Q: The target is dihydroorotate dehydrogenase from Alphaproteobacteria, possibly just one domain of it. Where does the nanobody sit?

Target sequence: MAYIYKIVPRNEWVEAEKLGLYNGSDIDAQDGFIHFSQEEQVADTANKHFRNQKDLLLICVDTHALDQNVLKYEISRGGALFPHLYGVLPLKSIVKIQEFLSDENGYFSFKERDD

Starting nanobody: EVQLVESGGGVVQPGGSLRLSCAASGFTFIEYVMSWVRQAPGKGPEWVSSILDLLGTKMYADSVKGRFTISRDNSKNTLYLQMNSLRPEDTALYYCAKDNARGGRHRRSSQGTLVTVSS

A: The site spans the target's strand from Val95 to Gln98, helical patches around Glu17, Ala65 and Lys92, and a loop bearing Arg113 and Asp115. All structures and binding effects here are computed, and only experiments could confirm them. Numbering is sequential along each chain rather than by an antibody scheme.

Q: How does a variant with D53I, K98A, D99L and R105S fare?

A: It comes out far behind in the prediction, with no reliable placement, so the start remains the incumbent, the best design so far. Binder Asp53 in CDR2 and Asp99 in CDR3 normally hydrogen-bond to the target's Ile97 backbone and Tyr3, respectively. Hydrocarbon side chains cannot, which may contribute.

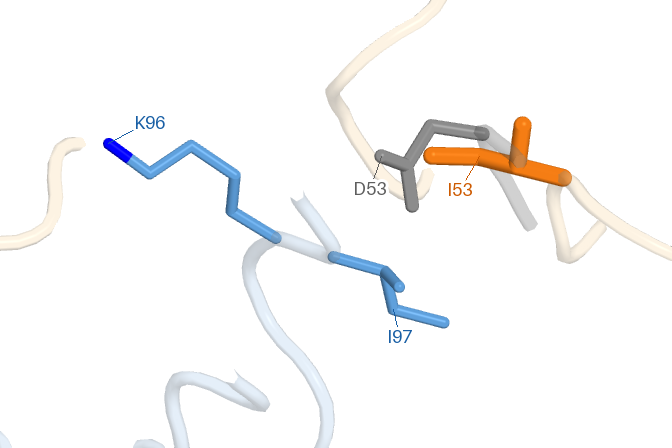
D53I beside target Lys96 and Ile97, with the old side chain gray, the new one orange and target residues blue. Throughout, dashed lines are the polar contacts of just the one model drawn; the description keeps to bonds found in a majority of the models.

Q: What about T28S, I30S and R102A?

A: This is a far better predicted binder and becomes the incumbent. In CDR3, Arg102 hydrogen-bonds to the target's Ala65 backbone but holds a positive charge near target Lys92. Alanine gives up the bond and plausibly relieves the repulsion. Binder Glu31 gains a backbone hydrogen bond with target Ile97 as binder Asp53 loses its own. The CDR1 serines make little contact, though their contribution cannot be separated.

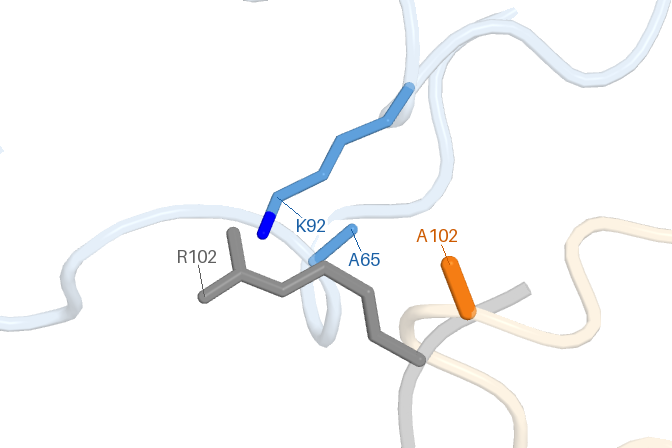
R102A beside target Ala65 and Lys92.

Q: And E31Y with A102V?

A: The modelled interaction gets much weaker. Glu31 in CDR1 forms a salt bridge with target Arg113, rests against Gln98 and pairs with the Ile97 backbone. Tyrosine loses all of that, and valine's closer contact with target Lys92 apparently cannot compensate.

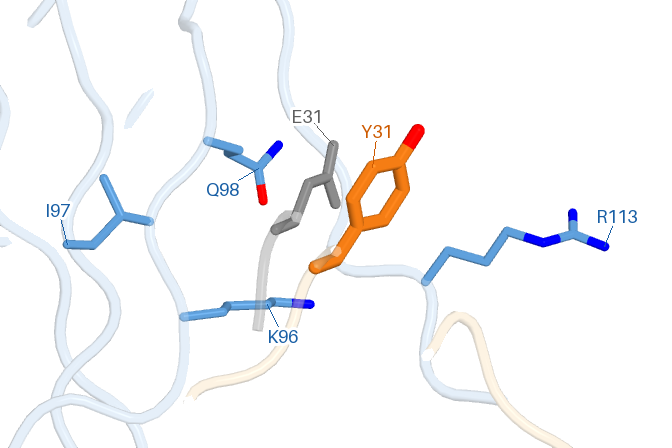
E31Y with target Lys96, Ile97, Gln98 and Arg113.

Q: What happens with E31N, Y32F and M59Y?

A: The variant falls far behind in the prediction and has no dependable pose. Asparagine lacks the charge that pairs with target Arg113, phenylalanine removes a hydroxyl from the ring against target Val95 and Lys96, and tyrosine adds bulk beside target Leu91. Any could matter.

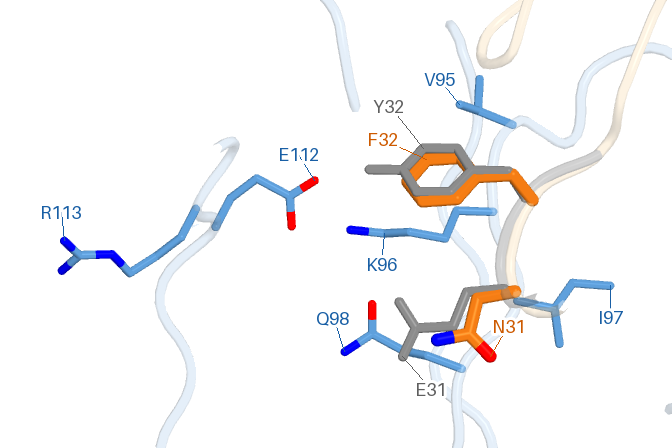
E31N and Y32F near target Val95 to Gln98 and Arg113.

Q: How do L54P and G103T compare?

A: They come out about level in the prediction and are not kept. Pro54 in CDR2 settles against target Ile97, and Thr103 in CDR3 against target Ala65, where the old residues only graze the surface. Added contact need not bring an advantage.

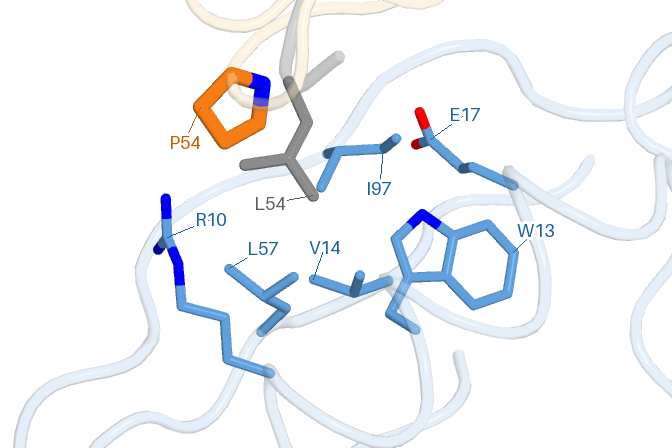
L54P among target Trp13, Val14, Glu17, Leu57 and Ile97.

Q: What do Y32L, L55K, D99N and R105T do?

A: They give a far poorer predicted binder whose position is uncertain. Leu55 in CDR2 lies against target Val14 and Glu17. Lysine might seem suited to the glutamate, but it brings charge to a partly nonpolar patch. Losing the binder's Tyr32 ring may also hurt.

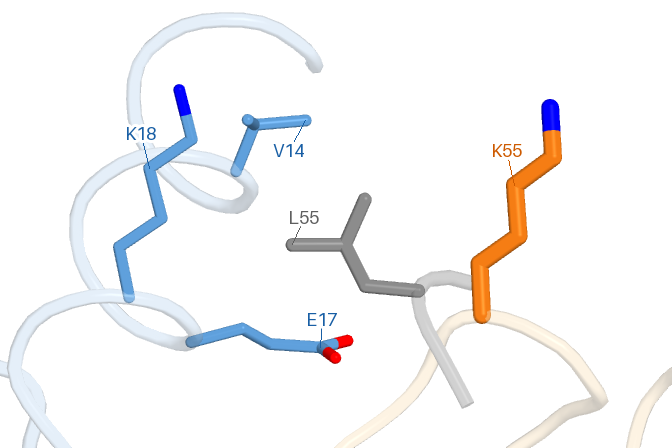
L55K laid onto the earlier design's pose, near target Val14, Glu17 and Lys18.

Q: And Y32G, V33I, T57R and D99S?

A: This lands far behind in the prediction, without a trustworthy pose. Glycine strips away the ring covering target Val95 and Lys96, while a long arginine replaces binder Thr57, which hydrogen-bonds to target Glu17. No single edit can be blamed.

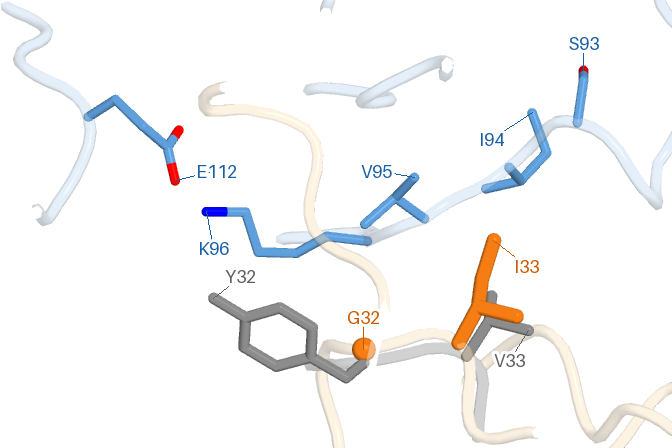
V33I and Y32G laid onto the earlier design's pose, near target Ile94, Val95 and Lys96.

Q: What about Y32D, L55K, M59E and D99Y?

A: The modelled interaction gets far weaker, and no clear placement emerges. Met59, just beyond CDR2, ordinarily lies against target Leu91 and Lys92. Glutamate could in principle pair with that lysine, but turning binder positions 32, 55 and 59 into charges probably sacrifices nonpolar packing.

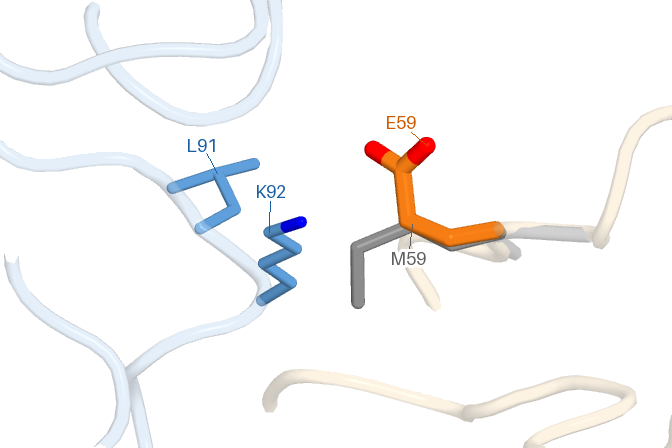
M59E laid onto the earlier design's pose, beside target Leu91 and Lys92.

Q: Where do V33T, L54G and N100P land?

A: Far behind in the prediction, with a shifted pose. Thr33 in CDR1 keeps valine's backbone pairing with target Val95 but trades packing against Ile94 for a hydrogen bond. Pro100 in CDR3 loses asparagine's hydrogen bond to the target's Lys92 backbone, which proline cannot donate, and binder Gly54 makes no lasting contact.

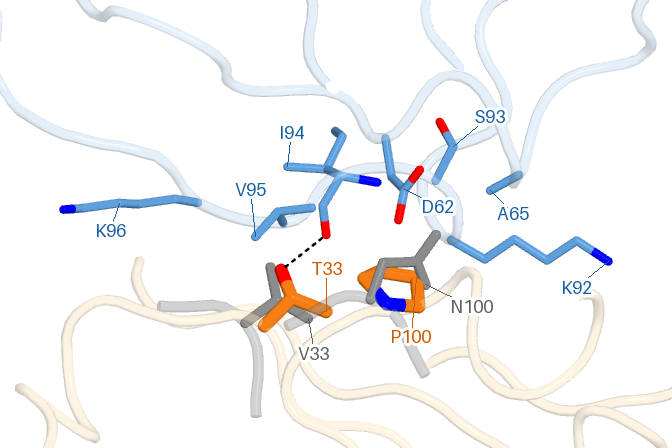
N100P and V33T along target Lys92 to Lys96.

Q: And L54G, K58P, N100F and H106N?

A: That is a much poorer predicted binder, with no settled pose. Phenylalanine's side chain cannot hydrogen-bond to the target's Lys92 backbone. Binder Lys58 and His106 have no stable target contact, although proline at 58 might distort the strand leaving CDR2.

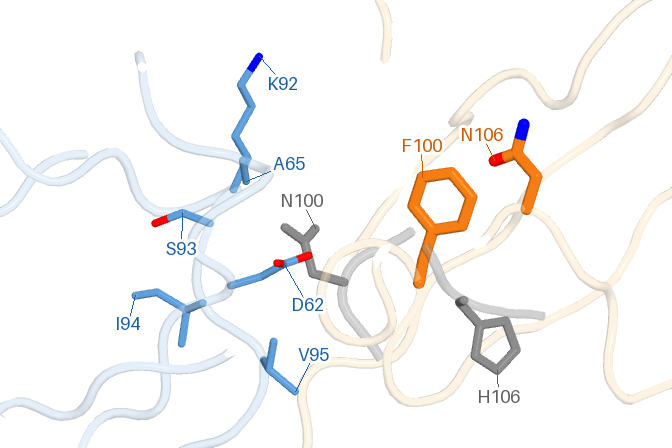
N100F and H106N laid onto the earlier design's pose, near target Asp62, Lys92 and Ser93.

Q: How do Y32W, D99I, N100Y and R105Y fare?

A: The modelled interaction becomes much weaker. Trp32 still covers target Val95 and Lys96, and Ile99 meets target Tyr3, but the pose moves. The new tyrosines lose the bond to target Lys92 and the packing against His64, and the hydrogen bond to target Ile97 passes from binder Glu31 back to Asp53.

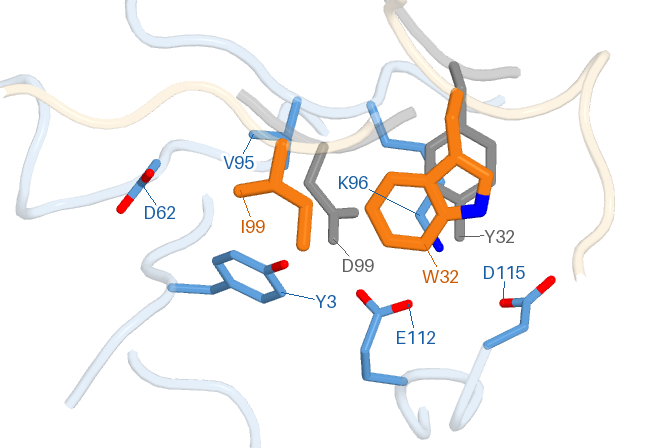
Y32W and D99I with target Tyr3, Val95, Lys96 and Asp115.

Q: What of E31Y, V33T and N100F?

A: The variant comes out behind in the prediction. Thr33 adds hydrogen bonds to the target backbone at Ile94 and Val95. However, Tyr31 gives up the salt bridge and backbone pairing, and Phe100 has no steady partner, losses that seem to outweigh the gain.

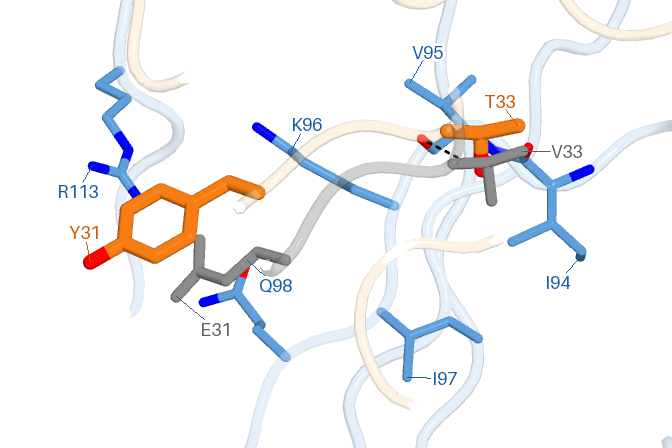
V33T and E31Y along target Ile94 to Gln98, with Arg113.

Q: And L52V with D53P?

A: The modelled interaction gets stronger, making this the incumbent. Asp53 has no steady contact in the previous incumbent, whereas proline rests against target Ile97, and binder Leu54 joins it. A nonpolar ring plausibly suits that isoleucine and may stiffen CDR2. Val52 meets target Glu17 as leucine does, though neither edit is tested alone.

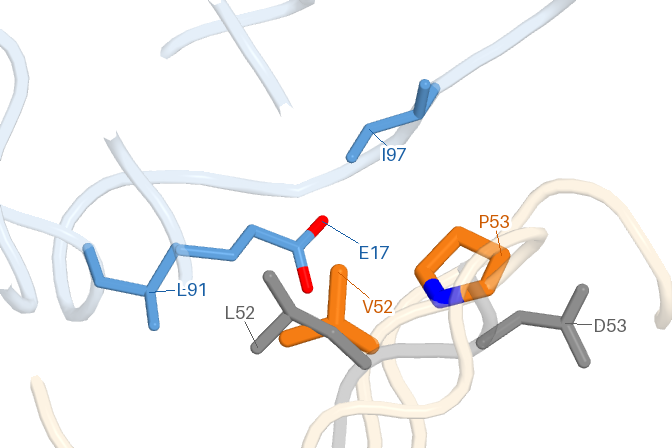
L52V and D53P with target Glu17, Leu91 and Ile97.

Q: What comes of F27L, M59F, A102V and G103T?

A: A poorer predicted binder. Phe59 reaches target Lys92 as well as Leu91, and Thr103 meets target Ala65. Yet Val102 only skims target Lys92, and binder Asn100 loses its contacts with target Leu91 and Lys92. The bulkier CDR3 residues may unseat that loop.

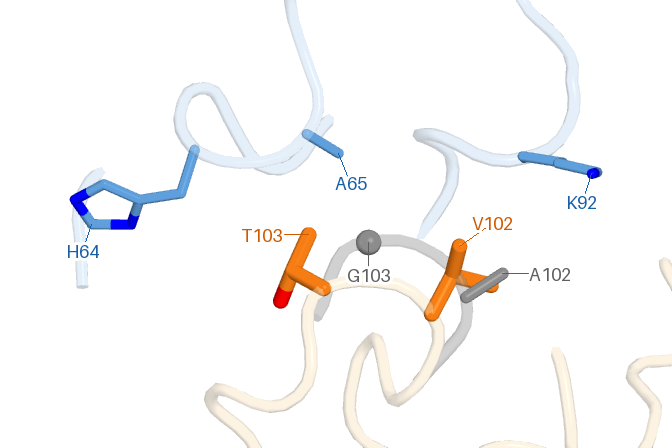
G103T and A102V near target His64, Ala65 and Lys92, with the old binder laid onto the new pose.

Q: How about E31Y, P53Y, T57R and A102W?

A: It finishes far behind in the prediction and cannot be placed reliably. Every edit enlarges a residue already touching the target, including Pro53 at target Ile97 and Ala102 at target Lys92, so crowding is a reasonable guess.

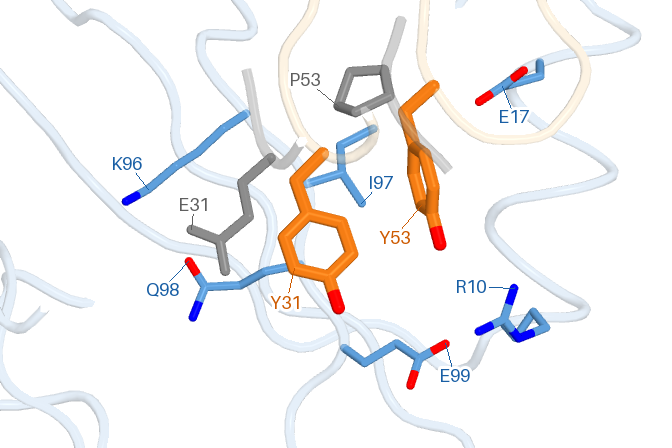
E31Y and P53Y near target Glu17, Lys96, Ile97 and Gln98.

Q: And F27K with M59W?

A: The modelled interaction gets weaker. Unlike phenylalanine, Lys27 in CDR1 reaches target Asp115, through a backbone hydrogen bond, and Trp59 retains methionine's contact with target Leu91. The contacts do not explain this result.

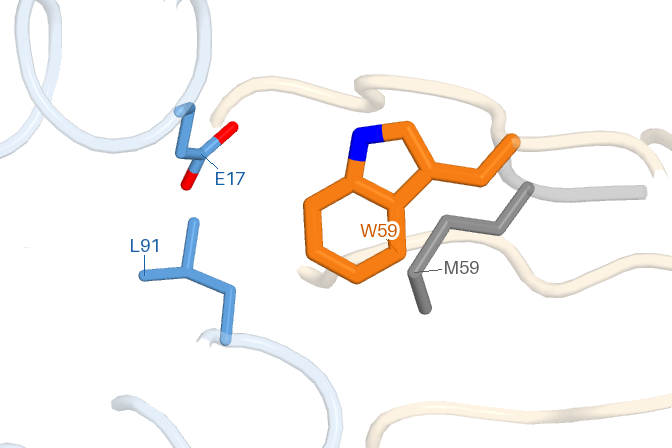
M59W beside target Glu17 and Leu91.

Q: What do S28T, V52L, L55F and K58T give?

A: A better predicted binder, which becomes the incumbent. Phe55 keeps leucine's contacts with target Val14 and Glu17 and extends to target Trp13 and Leu57, suggesting that the ring fills this largely hydrophobic patch more fully. Binder Tyr32 also gains a hydrogen bond to target Asp115. The other edits change their own contacts little but may share the credit.

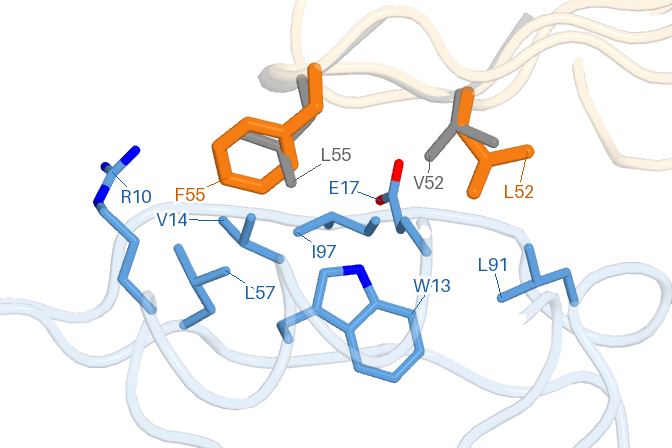
L55F and V52L among target Trp13, Val14, Glu17 and Leu57.

Q: How do F27L and V33L compare?

A: They fall behind in the prediction. Leu33 preserves the backbone bond with target Val95 but no longer nestles against that residue, and Leu27 loosens the contact with target Asp115. Valine's compact, branched shape may fit the strand better.

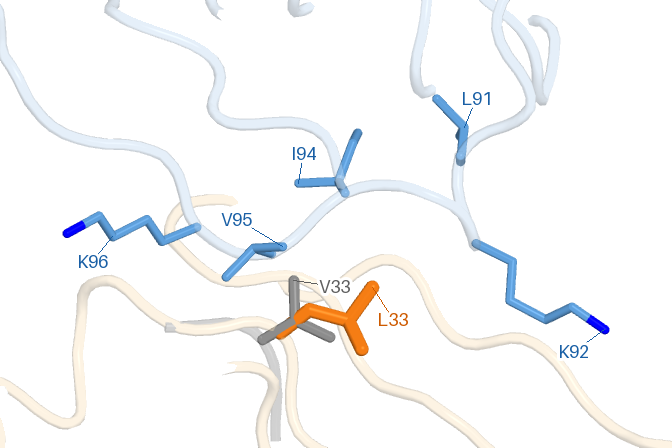
V33L beside target Ile94, Val95 and Lys96.

Q: And E31Y, P53S, F55L and N100F?

A: This is a poorer predicted binder. Tyr31 keeps the backbone pairing here but loses the salt bridge to target Arg113. Ser53 only brushes target Ile97, Leu55 falls short of target Trp13 and Leu57, and Phe100 drops the bond to target Lys92.

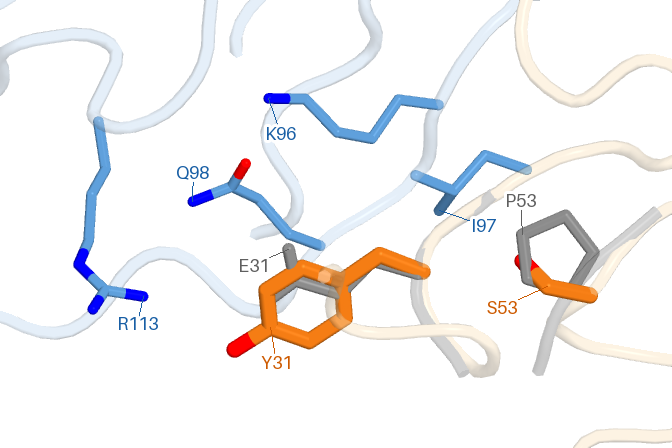
E31Y and P53S with target Lys96, Ile97, Gln98 and Arg113.

Q: Which design leads overall?

A: The incumbent carrying I30S, D53P, L55F, K58T and R102A, with positions 28 and 52 back at their starting residues. It comes out far ahead of the start in the prediction, with a confidently modelled interface.

Its sequence: EVQLVESGGGVVQPGGSLRLSCAASGFTFSEYVMSWVRQAPGKGPEWVSSILPLFGTTMYADSVKGRFTISRDNSKNTLYLQMNSLRPEDTALYYCAKDNAAGGRHRRSSQGTLVTVSS

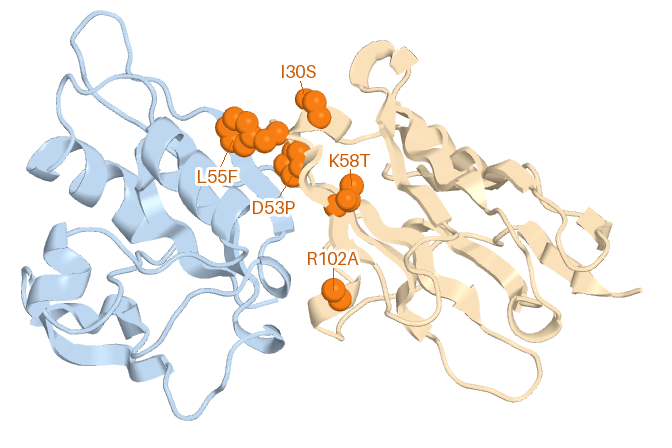
The final complex, with the target pale blue, the binder pale orange and side chains that differ from the start as orange spheres.

Q: So what does this target want from a binder?

A: The predictions favor CDR1 pairing with the target's strand, backbone to backbone, through binder Glu31 at target Ile97 and binder Val33 at target Val95. Position 31 suits an acid that reaches target Arg113, and position 32 a tyrosine that covers target Val95 and Lys96 while hydrogen-bonding to Asp115.

Around CDR2 they favor nonpolar packing: Pro53 and Leu54 against target Ile97, Phe55 in the patch around target Trp13, and flexible Met59 against target Leu91, with small, polar Thr57 bonding to target Glu17. In CDR3 they favor Asp99 beside target Val95, Asn100 bonding to the target's Lys92 backbone, and a small, neutral residue at 102.

They argue against positive charge beside target Lys92, lysine at binder position 55, aromatics at 31, 59 or 100, and replacing binder Tyr32, Val33 or Asp99. Because every variant combines edits, each of these preferences remains an inference.